User: The target is a DUF982 domain-containing protein from Pararhizobium.

Target sequence: MPQIHWQKPVKVASHEGEEHIIPGPAEALRSLDRWIRREGCFYERAKDRCHAALELGQPPEDARRAFIVAALDMDVPCARRRL

Starting nanobody, numbered sequentially along the chain: QVQLQESGGGLVQAGGSLRLSCKASGIIFSRYETTWYRQAPGKERELVALITSSGKTYTVDSVKGRFTISRDNVQNTVYLEMNNLKPEDTAVYYCNALLHDTDTDYWGQGTQVTVSS

Modelled complex:
Amino acid sequence: MPQIHWQKPVKVASHEGEEHIIPGPAEALRSLDRWIRREGCFYERAKDRCHAALELGQPPEDARRAFIVAALDMDVPCARRRL
Amino acid sequence: QVQLQESGGGLVQAGGSLRLSCKASGIIFSRYETTWYRQAPGKERELVALITSSGKTYTVDSVKGRFTISRDNVQNTVYLEMNNLKPEDTAVYYCNALLHDTDTDYWGQGTQVTVSS
């Protein structure tokens, strides 16, 4: 995999309180796979944006923003669009 | 019909403070993820601070401890409180509101912040 890094890495806490430095979408996917809660629309969006950056050439900064939001709100249900 | 309007920018001496406001019409900010970006001349636009729909906040390391993002749901306004300003904070500041359900976002027009030494 080519190395794609964000301009600024993201710091996240493990469930044990240790800080981890996530420099890009590939590392973010590995972190997401180890999260205790691997569900919800923010979690899935973060995965989708990271894959899109790595596989589809989409902007890696979109993945960074999505990963930040997933880390902040992983326990909060995402609002669903009403049809 | 959706409008985001930034205000509160201006010229300030290094070490000074400003509070930026992003007032919305046509959307309800508490349903949106709101982000402040900035762009200096000749540089790429960069994320500065973010507040989630549930109210959790993130700021980048370069402004951590100096900038605070907040939201007032009654006034439908998001703020960026900027303290201990430095010349490298000089930029046009933009607010962006993103609704994850539709992947739809809106941008304000920007407000200039100039920090003189």
């Amino acid at each position: 995999m080519p190395q794609i890094h964000w301009q600024k890495p993201v710091k996240v806490a493990s469930h044990e309180g240790e800080e981890h430095i996530i420099p890009g979408p590939a590392e973010a996917l590995r972190s997401l796979d180890r999260w205790i809660r691997r569900e919800g629309c923010f979690y899935e969006r973060a995965k989708d944006r990271c894959h899109a950056a790595l596989e589809l050439g989409q902007p890696p900064e979109d993945a960074r923003r999505a990963f930040i939001v997933a880390a902040l709100d992983m326990d909060v249900p995402c609002a669903r669009r009403r049809l | 019909q959706v409008q985001l309007q930034e205000s509160g920018g201006g010229l300030v001496q290094a070490g000074g403070s400003l509070r930026l406001s992003c007032k919305a019409s046509g959307i309800i900010f508490s349903r949106y993820e709101t982000t402040w970006y900035r762009q200096a001349p000749g540089k790429e636009r960069e994320l500065v601070a973010l507040i989630t729909s549930s109210g959790k906040t993130y700021t980048v390391d370069s402004v951590k401890g100096r900038f605070t993002i907040s939201r007032d749901n009654v006034q439908n306004t998001v703020y960026l409180e900027m303290n201990n300003l430095k010349p490298e904070d000089t930029a046009v500041y933009y607010c962006n509101a993103l609704l994850h359900d539709t992947d739809t976002d809106y941008w304000g027009q920007g407000t200039q912040v100039t920090v003189s030494s």

Model: All structures and binding effects here are predictions from evaluating modelled interfaces, not measurements.

User: The binder's Asp101, in CDR3, rests against the target's Arg80 and hydrogen-bonds to its backbone. What does Asp101 to Glu do?

Model: Computed binding is about the same, so the starting design stays. Glu101 lies against the target's Arg82 instead, apparently trading one contact for another.

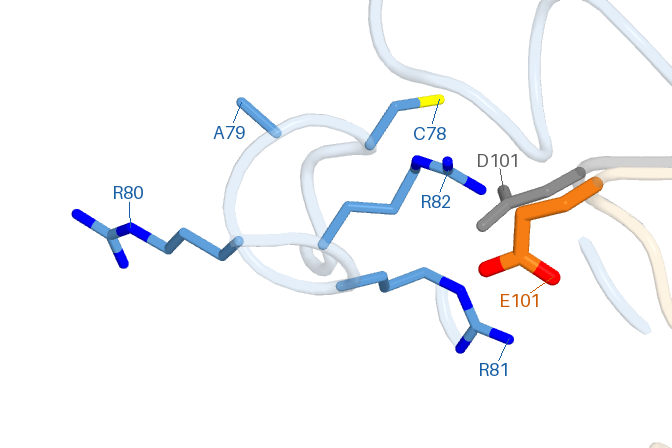
Asp101 to Glu near target Arg80 and Arg82, with the old side chain gray, the new one orange and the target blue. These views use one predicted model apiece and draw its polar contacts as dashes; the text counts only contacts that most of the models share.

User: What about Leu98 to Gln? This CDR3 leucine leans on the target's Arg65.

Model: The calculation favors it, making it the best design so far. Gln98 hydrogen-bonds to the target's Arg49 and Arg65, while the binder's Glu33 shifts its salt bridge from Arg65 to Arg45. An amide that accepts hydrogen bonds probably suits these arginines better than a hydrocarbon does.

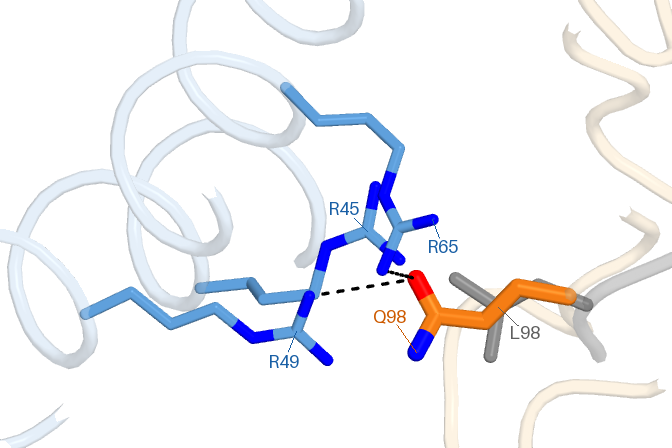
Leu98 to Gln, with target Arg45, Arg49 and Arg65.

User: Ser54, in CDR2, hydrogen-bonds to the target's Asp73 and touches Val76. How does Ser54 to Gly fare?

Model: It scores below the best design so far, so serine stays. Glycine only grazes Asp73, and losing the hydroxyl that bonded to this carboxylate is the likely cost.

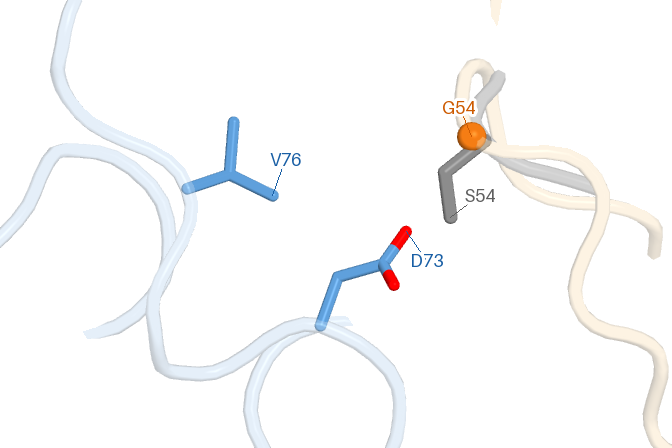
Ser54 to Gly, with target Asp73 and Val76.

User: Nearby, Lys56 forms a salt bridge with the target's Asp73, lies against Leu72 and bonds to its backbone. And Lys56 to Arg?

Model: That is a predicted gain, and it is carried forward. Arg56 keeps those contacts and adds a salt bridge to the target's Asp75, probably because its broad guanidinium group can span both aspartates.

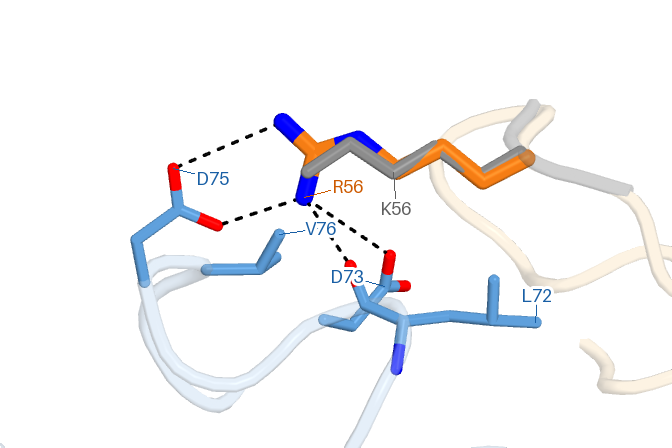
Lys56 to Arg, with target Leu72, Asp73 and Asp75.

User: Asp101 now just brushes the target's Ala79, Arg80 and Arg81. What happens with Asp101 to Asn?

Model: The prediction hardly moves, and Asp101 stays. Asparagine is similarly loose beside Ala79 and Arg80, suggesting that the charge contributes little at this stage.

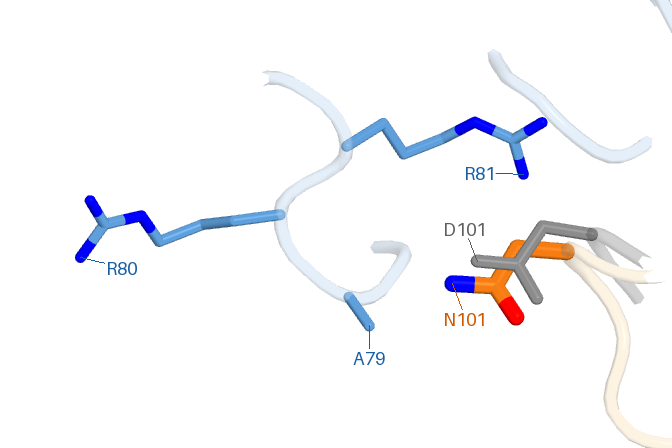
Asp101 to Asn, with target Ala79, Arg80 and Arg81.

User: Suppose Tyr58 to Val is paired with Asp101 to Pro. The CDR2 tyrosine rests on the target's Ile68, and the aspartate makes only those faint contacts.

Model: Computed binding goes down sharply, and both are dropped. The model gives no reliable placement for the binder. Valine may be too short to cover Ile68, or proline may distort CDR3, but the two cannot be separated.

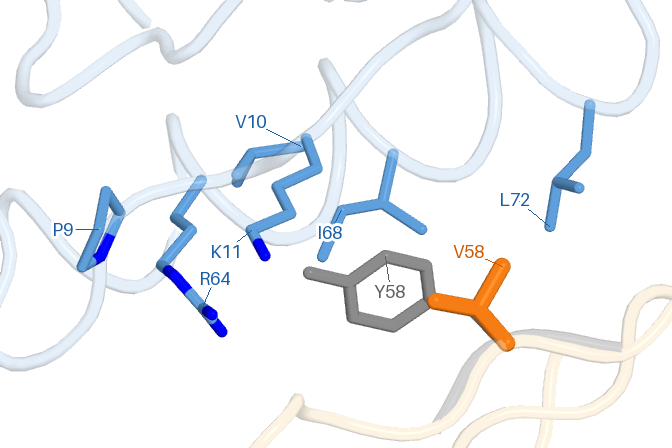
Tyr58 to Val laid onto the earlier design's pose, with target Arg64, Ile68 and Leu72.

User: Ile28, in CDR1, has no lasting contact with the target. What of Ile28 to Leu?

Model: It scores level with the best design so far and is not kept. Leucine finds no stable partner either, which probably explains the indifference.

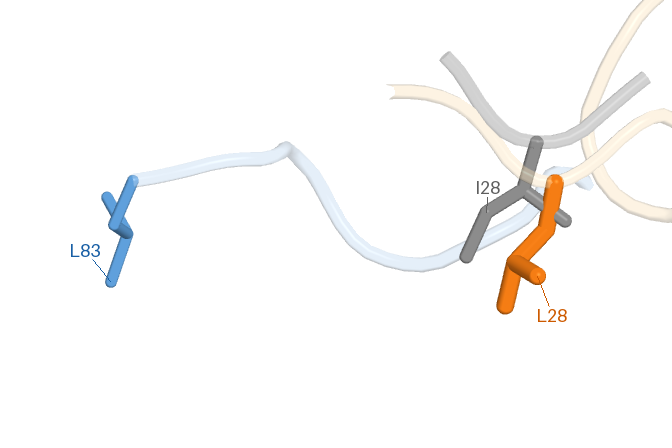
Ile28 to Leu, with target Leu83.

User: Consider Glu33 to Tyr, Leu50 to Tyr and Thr102 to Ser. In CDR1, Glu33 pairs with the target's Arg45 and touches Val69. In CDR2, Leu50 sits against Arg65 and Val69, while Thr102 in CDR3 skims Arg49 and Arg81.

Model: The variant is strongly disfavored by the calculation and discarded. Its binding geometry is uncertain. Removing a salt bridge and crowding two rings around the target's Val69 could both hurt.

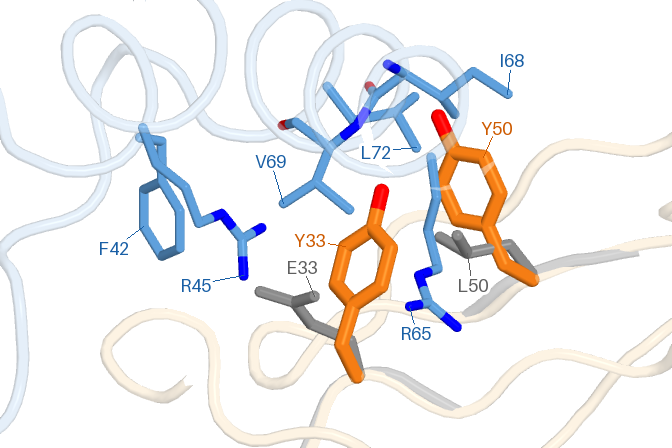
Glu33 to Tyr and Leu50 to Tyr laid onto the earlier design's pose, with target Arg45, Arg65 and Val69.

User: Arg31, in CDR1, sits close to the like charge of the target's Arg82. How about Arg31 to Ala?

Model: Computed binding is essentially unchanged, so Arg31 stays. Alanine makes no persistent contact, and removing the possible repulsion seems insufficient by itself.

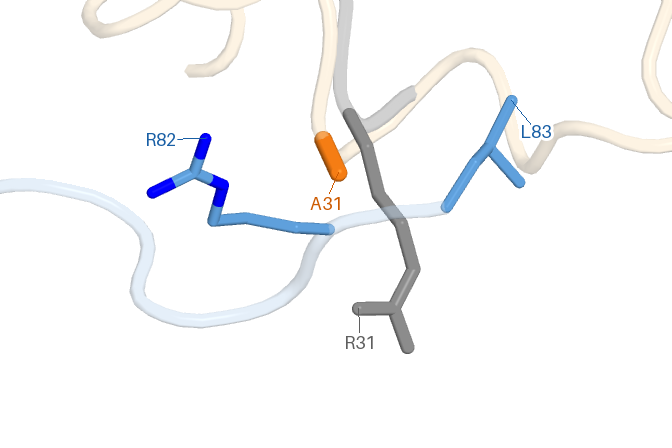
Arg31 to Ala, with target Arg82 and Leu83.

User: Take Ser53 to Gly, Ser54 to Ile and Tyr58 to Val, all in CDR2. Ser53 grazes the target's Asp73, Ser54 bonds to it and touches Val76, and Tyr58 covers Ile68.

Model: The predicted loss is large, and none is kept. No dependable pose emerges. Losing the Ser54 hydroxyl was unfavorable before and may contribute, though the other mutations could too.

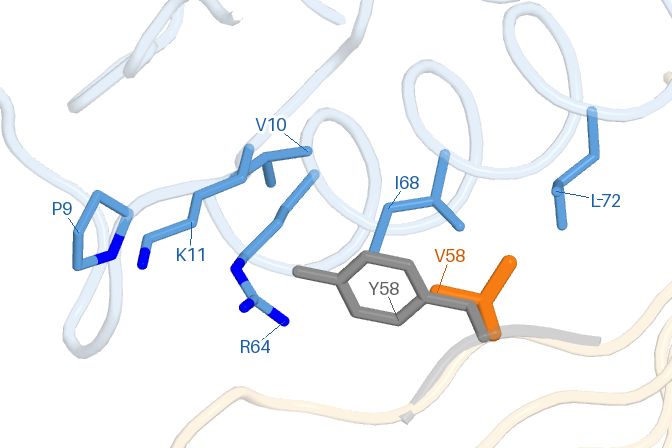
Tyr58 to Val laid onto the earlier design's pose, with target Arg64, Ile68 and Leu72.

User: His100, in CDR3, nestles against the target's Cys41, Phe42, Cys78 and Ala79, and its backbone bonds to Arg45. What does His100 to Tyr give?

Model: The calculation has no real preference, so histidine stays. Tyr100 keeps the Cys41, Phe42 and Arg45 contacts but loses the other two. The larger ring appears tolerated without adding anything.

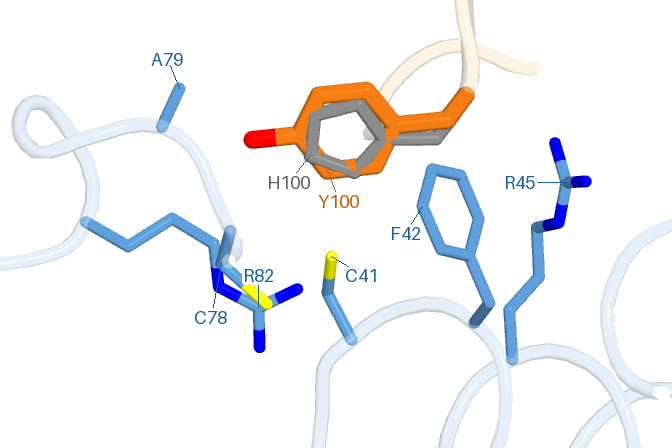
His100 to Tyr, with target Cys41, Phe42, Arg45 and Cys78.

User: And Arg31 to Asn with Leu99 to Arg? Arg31 is still near the target's Arg82, and Leu99 in CDR3 lies against Arg81.

Model: Computed binding goes up, and this becomes the best design so far. Arg99 keeps the Arg81 contact and hydrogen-bonds to the backbone of the target's Leu83. Asn31 lightly touches both residues, and the binder's Ile28 now meets Leu83. A better hold on the target's tail may explain it, though neither mutation can be credited alone.

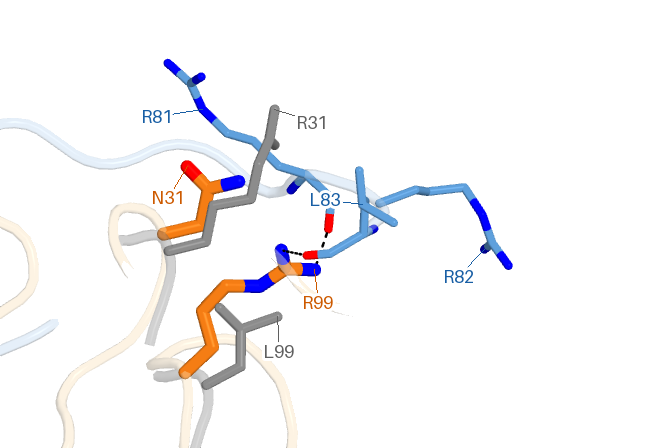
Leu99 to Arg and Arg31 to Asn, with target Arg81, Arg82 and Leu83.

User: What about His100 to Pro, Asp101 to Glu and Asp105 to Gln in CDR3? His100 contacts the target's Cys41, Phe42, Arg45 and Cys78, Asp101 brushes Arg80 and Arg81, and Asp105 forms a salt bridge with Arg65.

Model: This scores above the best design so far and replaces it. Pro100 keeps the same neighbors, Glu101 touches Cys78 and forms a salt bridge with Arg81, and Gln105 only skims the target's Asp62 and Arg65. The binder's Asn31 and Ser53 gain bonds to Arg81, while Gln98 loses its bond to Arg49. Glu101 alone was neutral earlier, so it may need the changed surroundings, perhaps a loop stiffened by proline.

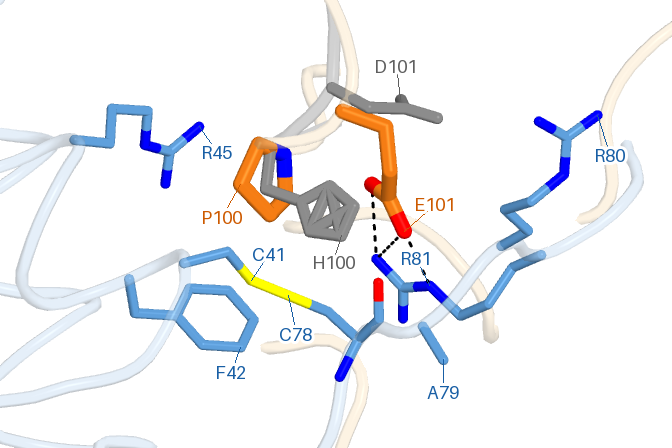
His100 to Pro and Asp101 to Glu, with target Cys41, Phe42, Cys78 and Arg81.

User: Now Tyr32 to Leu, Glu33 to Asn and Asp103 to Glu. Tyr32 in CDR1 grazes the target's Leu83, Glu33 pairs with Arg45 and touches Val69, and Asp103 in CDR3 pairs with Arg49.

Model: It scores far below the best design so far and is set aside. Leu32 has no stable contact, and Asn33 keeps only Val69. Glu103 reaches both arginines but approaches the target's negatively charged Asp48. The binder's Ile28 and Asn31 also lose contacts with the tail. The lost Glu33 salt bridge is one of several plausible causes.

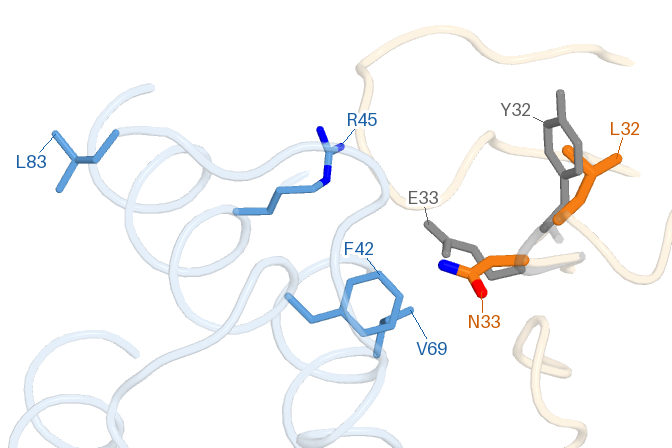
Glu33 to Asn and Tyr32 to Leu, with target Arg45, Val69 and Leu83.

User: Ile28 now lies against the target's Leu83, with a hydrogen bond between their backbones, and Tyr58 still covers Ile68. How do Ile28 to Asp and Tyr58 to Arg fare?

Model: The prediction is about even, and neither is adopted. Asp28 loses touch with the target, and the binder's Asn31 loses tail contacts. However, Arg58 keeps Ile68 and bonds to the backbone of the target's Lys11, while the binder's Tyr37 gains a bond to the target's Glu61. Gains and losses may cancel.

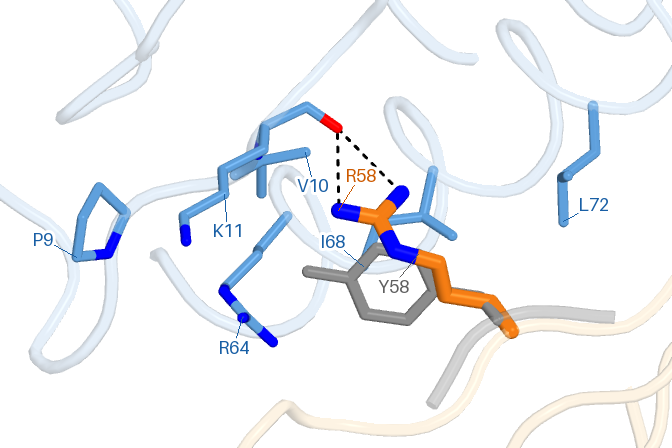
Tyr58 to Arg, with target Lys11 and Ile68.

User: What of Ser54 to Pro, Arg56 to Tyr and Thr102 to Tyr? Ser54 bonds to the target's Asp73 through side chain and backbone, Arg56 holds Leu72, Asp73 and Asp75, and Thr102 skims Arg49.

Model: The calculation heavily disfavors the combination, so it is dropped. The binder cannot be placed with confidence. Proline has neither a hydroxyl nor a backbone NH, and tyrosine has no positive charge, so the hold on the aspartates probably suffers.

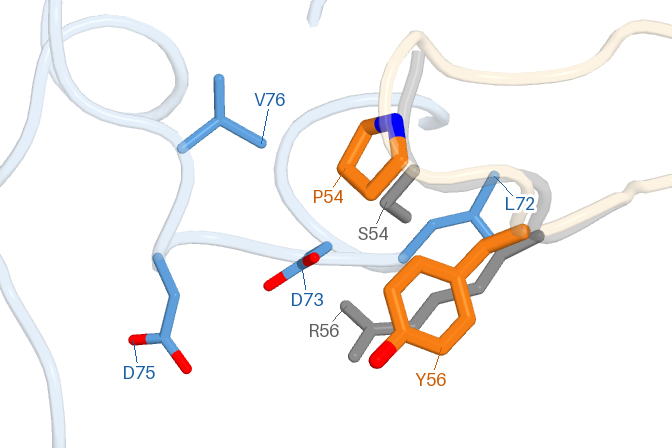
Arg56 to Tyr and Ser54 to Pro, with target Leu72, Asp73 and Asp75.

User: And Arg56 to Phe with Pro100 to Glu? Arg56 has those same partners, and Pro100 sits against the target's Cys41, Phe42, Arg45 and Cys78.

Model: Computed binding falls steeply, and neither is kept. Phe56 touches Leu72 and Asp73 without the salt bridges or backbone bond. Glu100 retains only Cys41 and Phe42, and CDR1 loses tail contacts. Either removing the charge at 56 or adding one beside a largely nonpolar patch could be responsible.

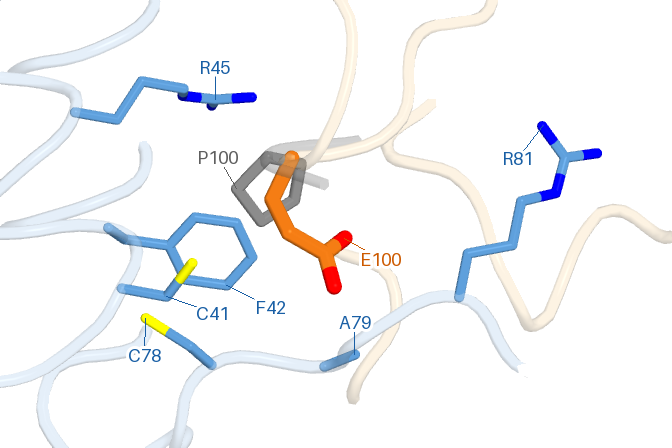
Pro100 to Glu, with target Cys41, Phe42, Arg45 and Cys78.

User: How about Tyr32 to Ala with Arg56 to Lys? Tyr32 lightly touches the target's Leu83, and Arg56 bridges Asp73 and Asp75 beside Leu72.

Model: That brings a large predicted loss, so both are left behind. Lys56 keeps Leu72 and Asp73 but misses Asp75, matching the earlier preference for arginine. Ala32 makes no lasting contact, and the binder's Ile28 and Asn31 lose tail contacts. Tyr32 might support the shape of CDR1, but the contacts do not establish that.

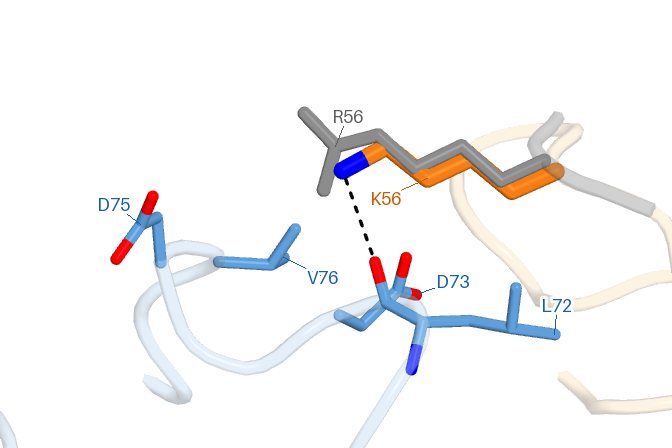
Arg56 to Lys, with target Leu72, Asp73 and Asp75.

User: Consider Glu33 to Gln, Leu50 to Tyr and Ser54 to Ile. Glu33 pairs with the target's Arg45, it and Leu50 touch Val69, Leu50 also meets Arg65, and Ser54 bonds to Asp73.

Model: The variant scores far lower and is not kept. With no trustworthy pose, the cause is uncertain, but it removes a charge and a hydroxyl that both had partners while adding bulk near Val69.

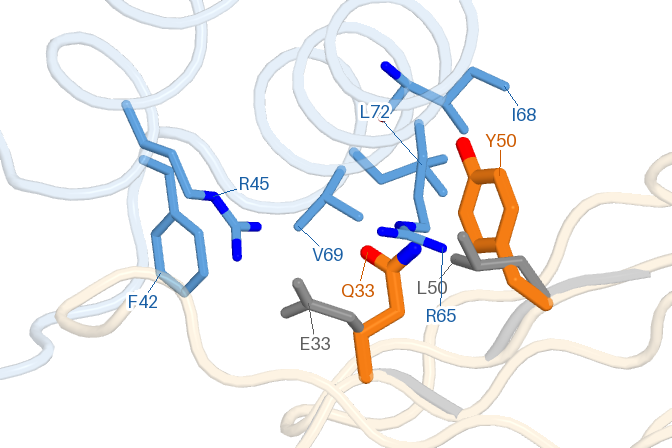
Glu33 to Gln and Leu50 to Tyr laid onto the earlier design's pose, with target Arg45, Arg65 and Val69.

User: Which design comes out best overall?

Model: The one carrying Arg31 to Asn, Lys56 to Arg, Leu98 to Gln, Leu99 to Arg, His100 to Pro, Asp101 to Glu and Asp105 to Gln. Its computed binding is far above the start, and its interface is modelled with confidence.

Final sequence: QVQLQESGGGLVQAGGSLRLSCKASGIIFSNYETTWYRQAPGKERELVALITSSGRTYTVDSVKGRFTISRDNVQNTVYLEMNNLKPEDTAVYYCNAQRPETDTQYWGQGTQVTVSS

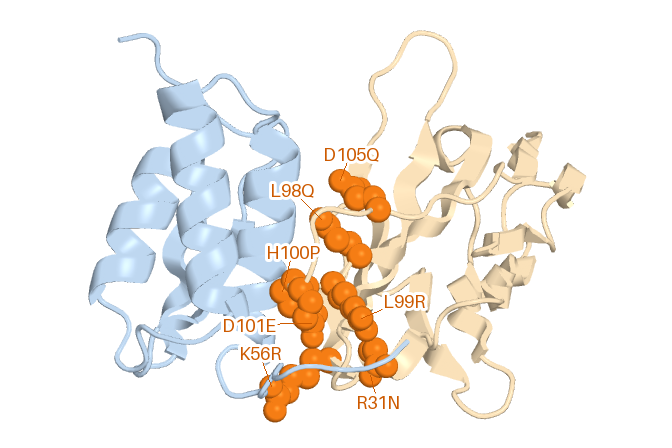
The final complex, with the target pale blue, the binder pale orange and side chains that differ from the start as orange spheres.

User: So what does this target want from a binder?

Model: The predictions favor matching its charged patches, and single mutations give the clearest evidence. The target's Asp73 and Asp75 suit arginine at binder position 56 and a small hydrogen-bond donor, serine, at 54. Its Arg65 suits glutamine over leucine at 98.

With less direct support, they favor acidic binder residues at 33, 101 and 103, facing the target's Arg45, Arg81 and Arg49, and Asn31 and Arg99 bonding to the backbone of its tail. The binder's Leu50 covers the target's Val69, a large side chain at 58 covers Ile68, and a ring such as proline at 100 fits against Cys41, Phe42 and Cys78.

They argue against removing the hydroxyl at 54 or returning to lysine at 56. Replacing Tyr32 or Glu33, or placing tyrosine at 50, an aromatic at 56, valine at 58 or glutamate at 100, also looks risky, though each appears only alongside other mutations in strongly disfavored variants.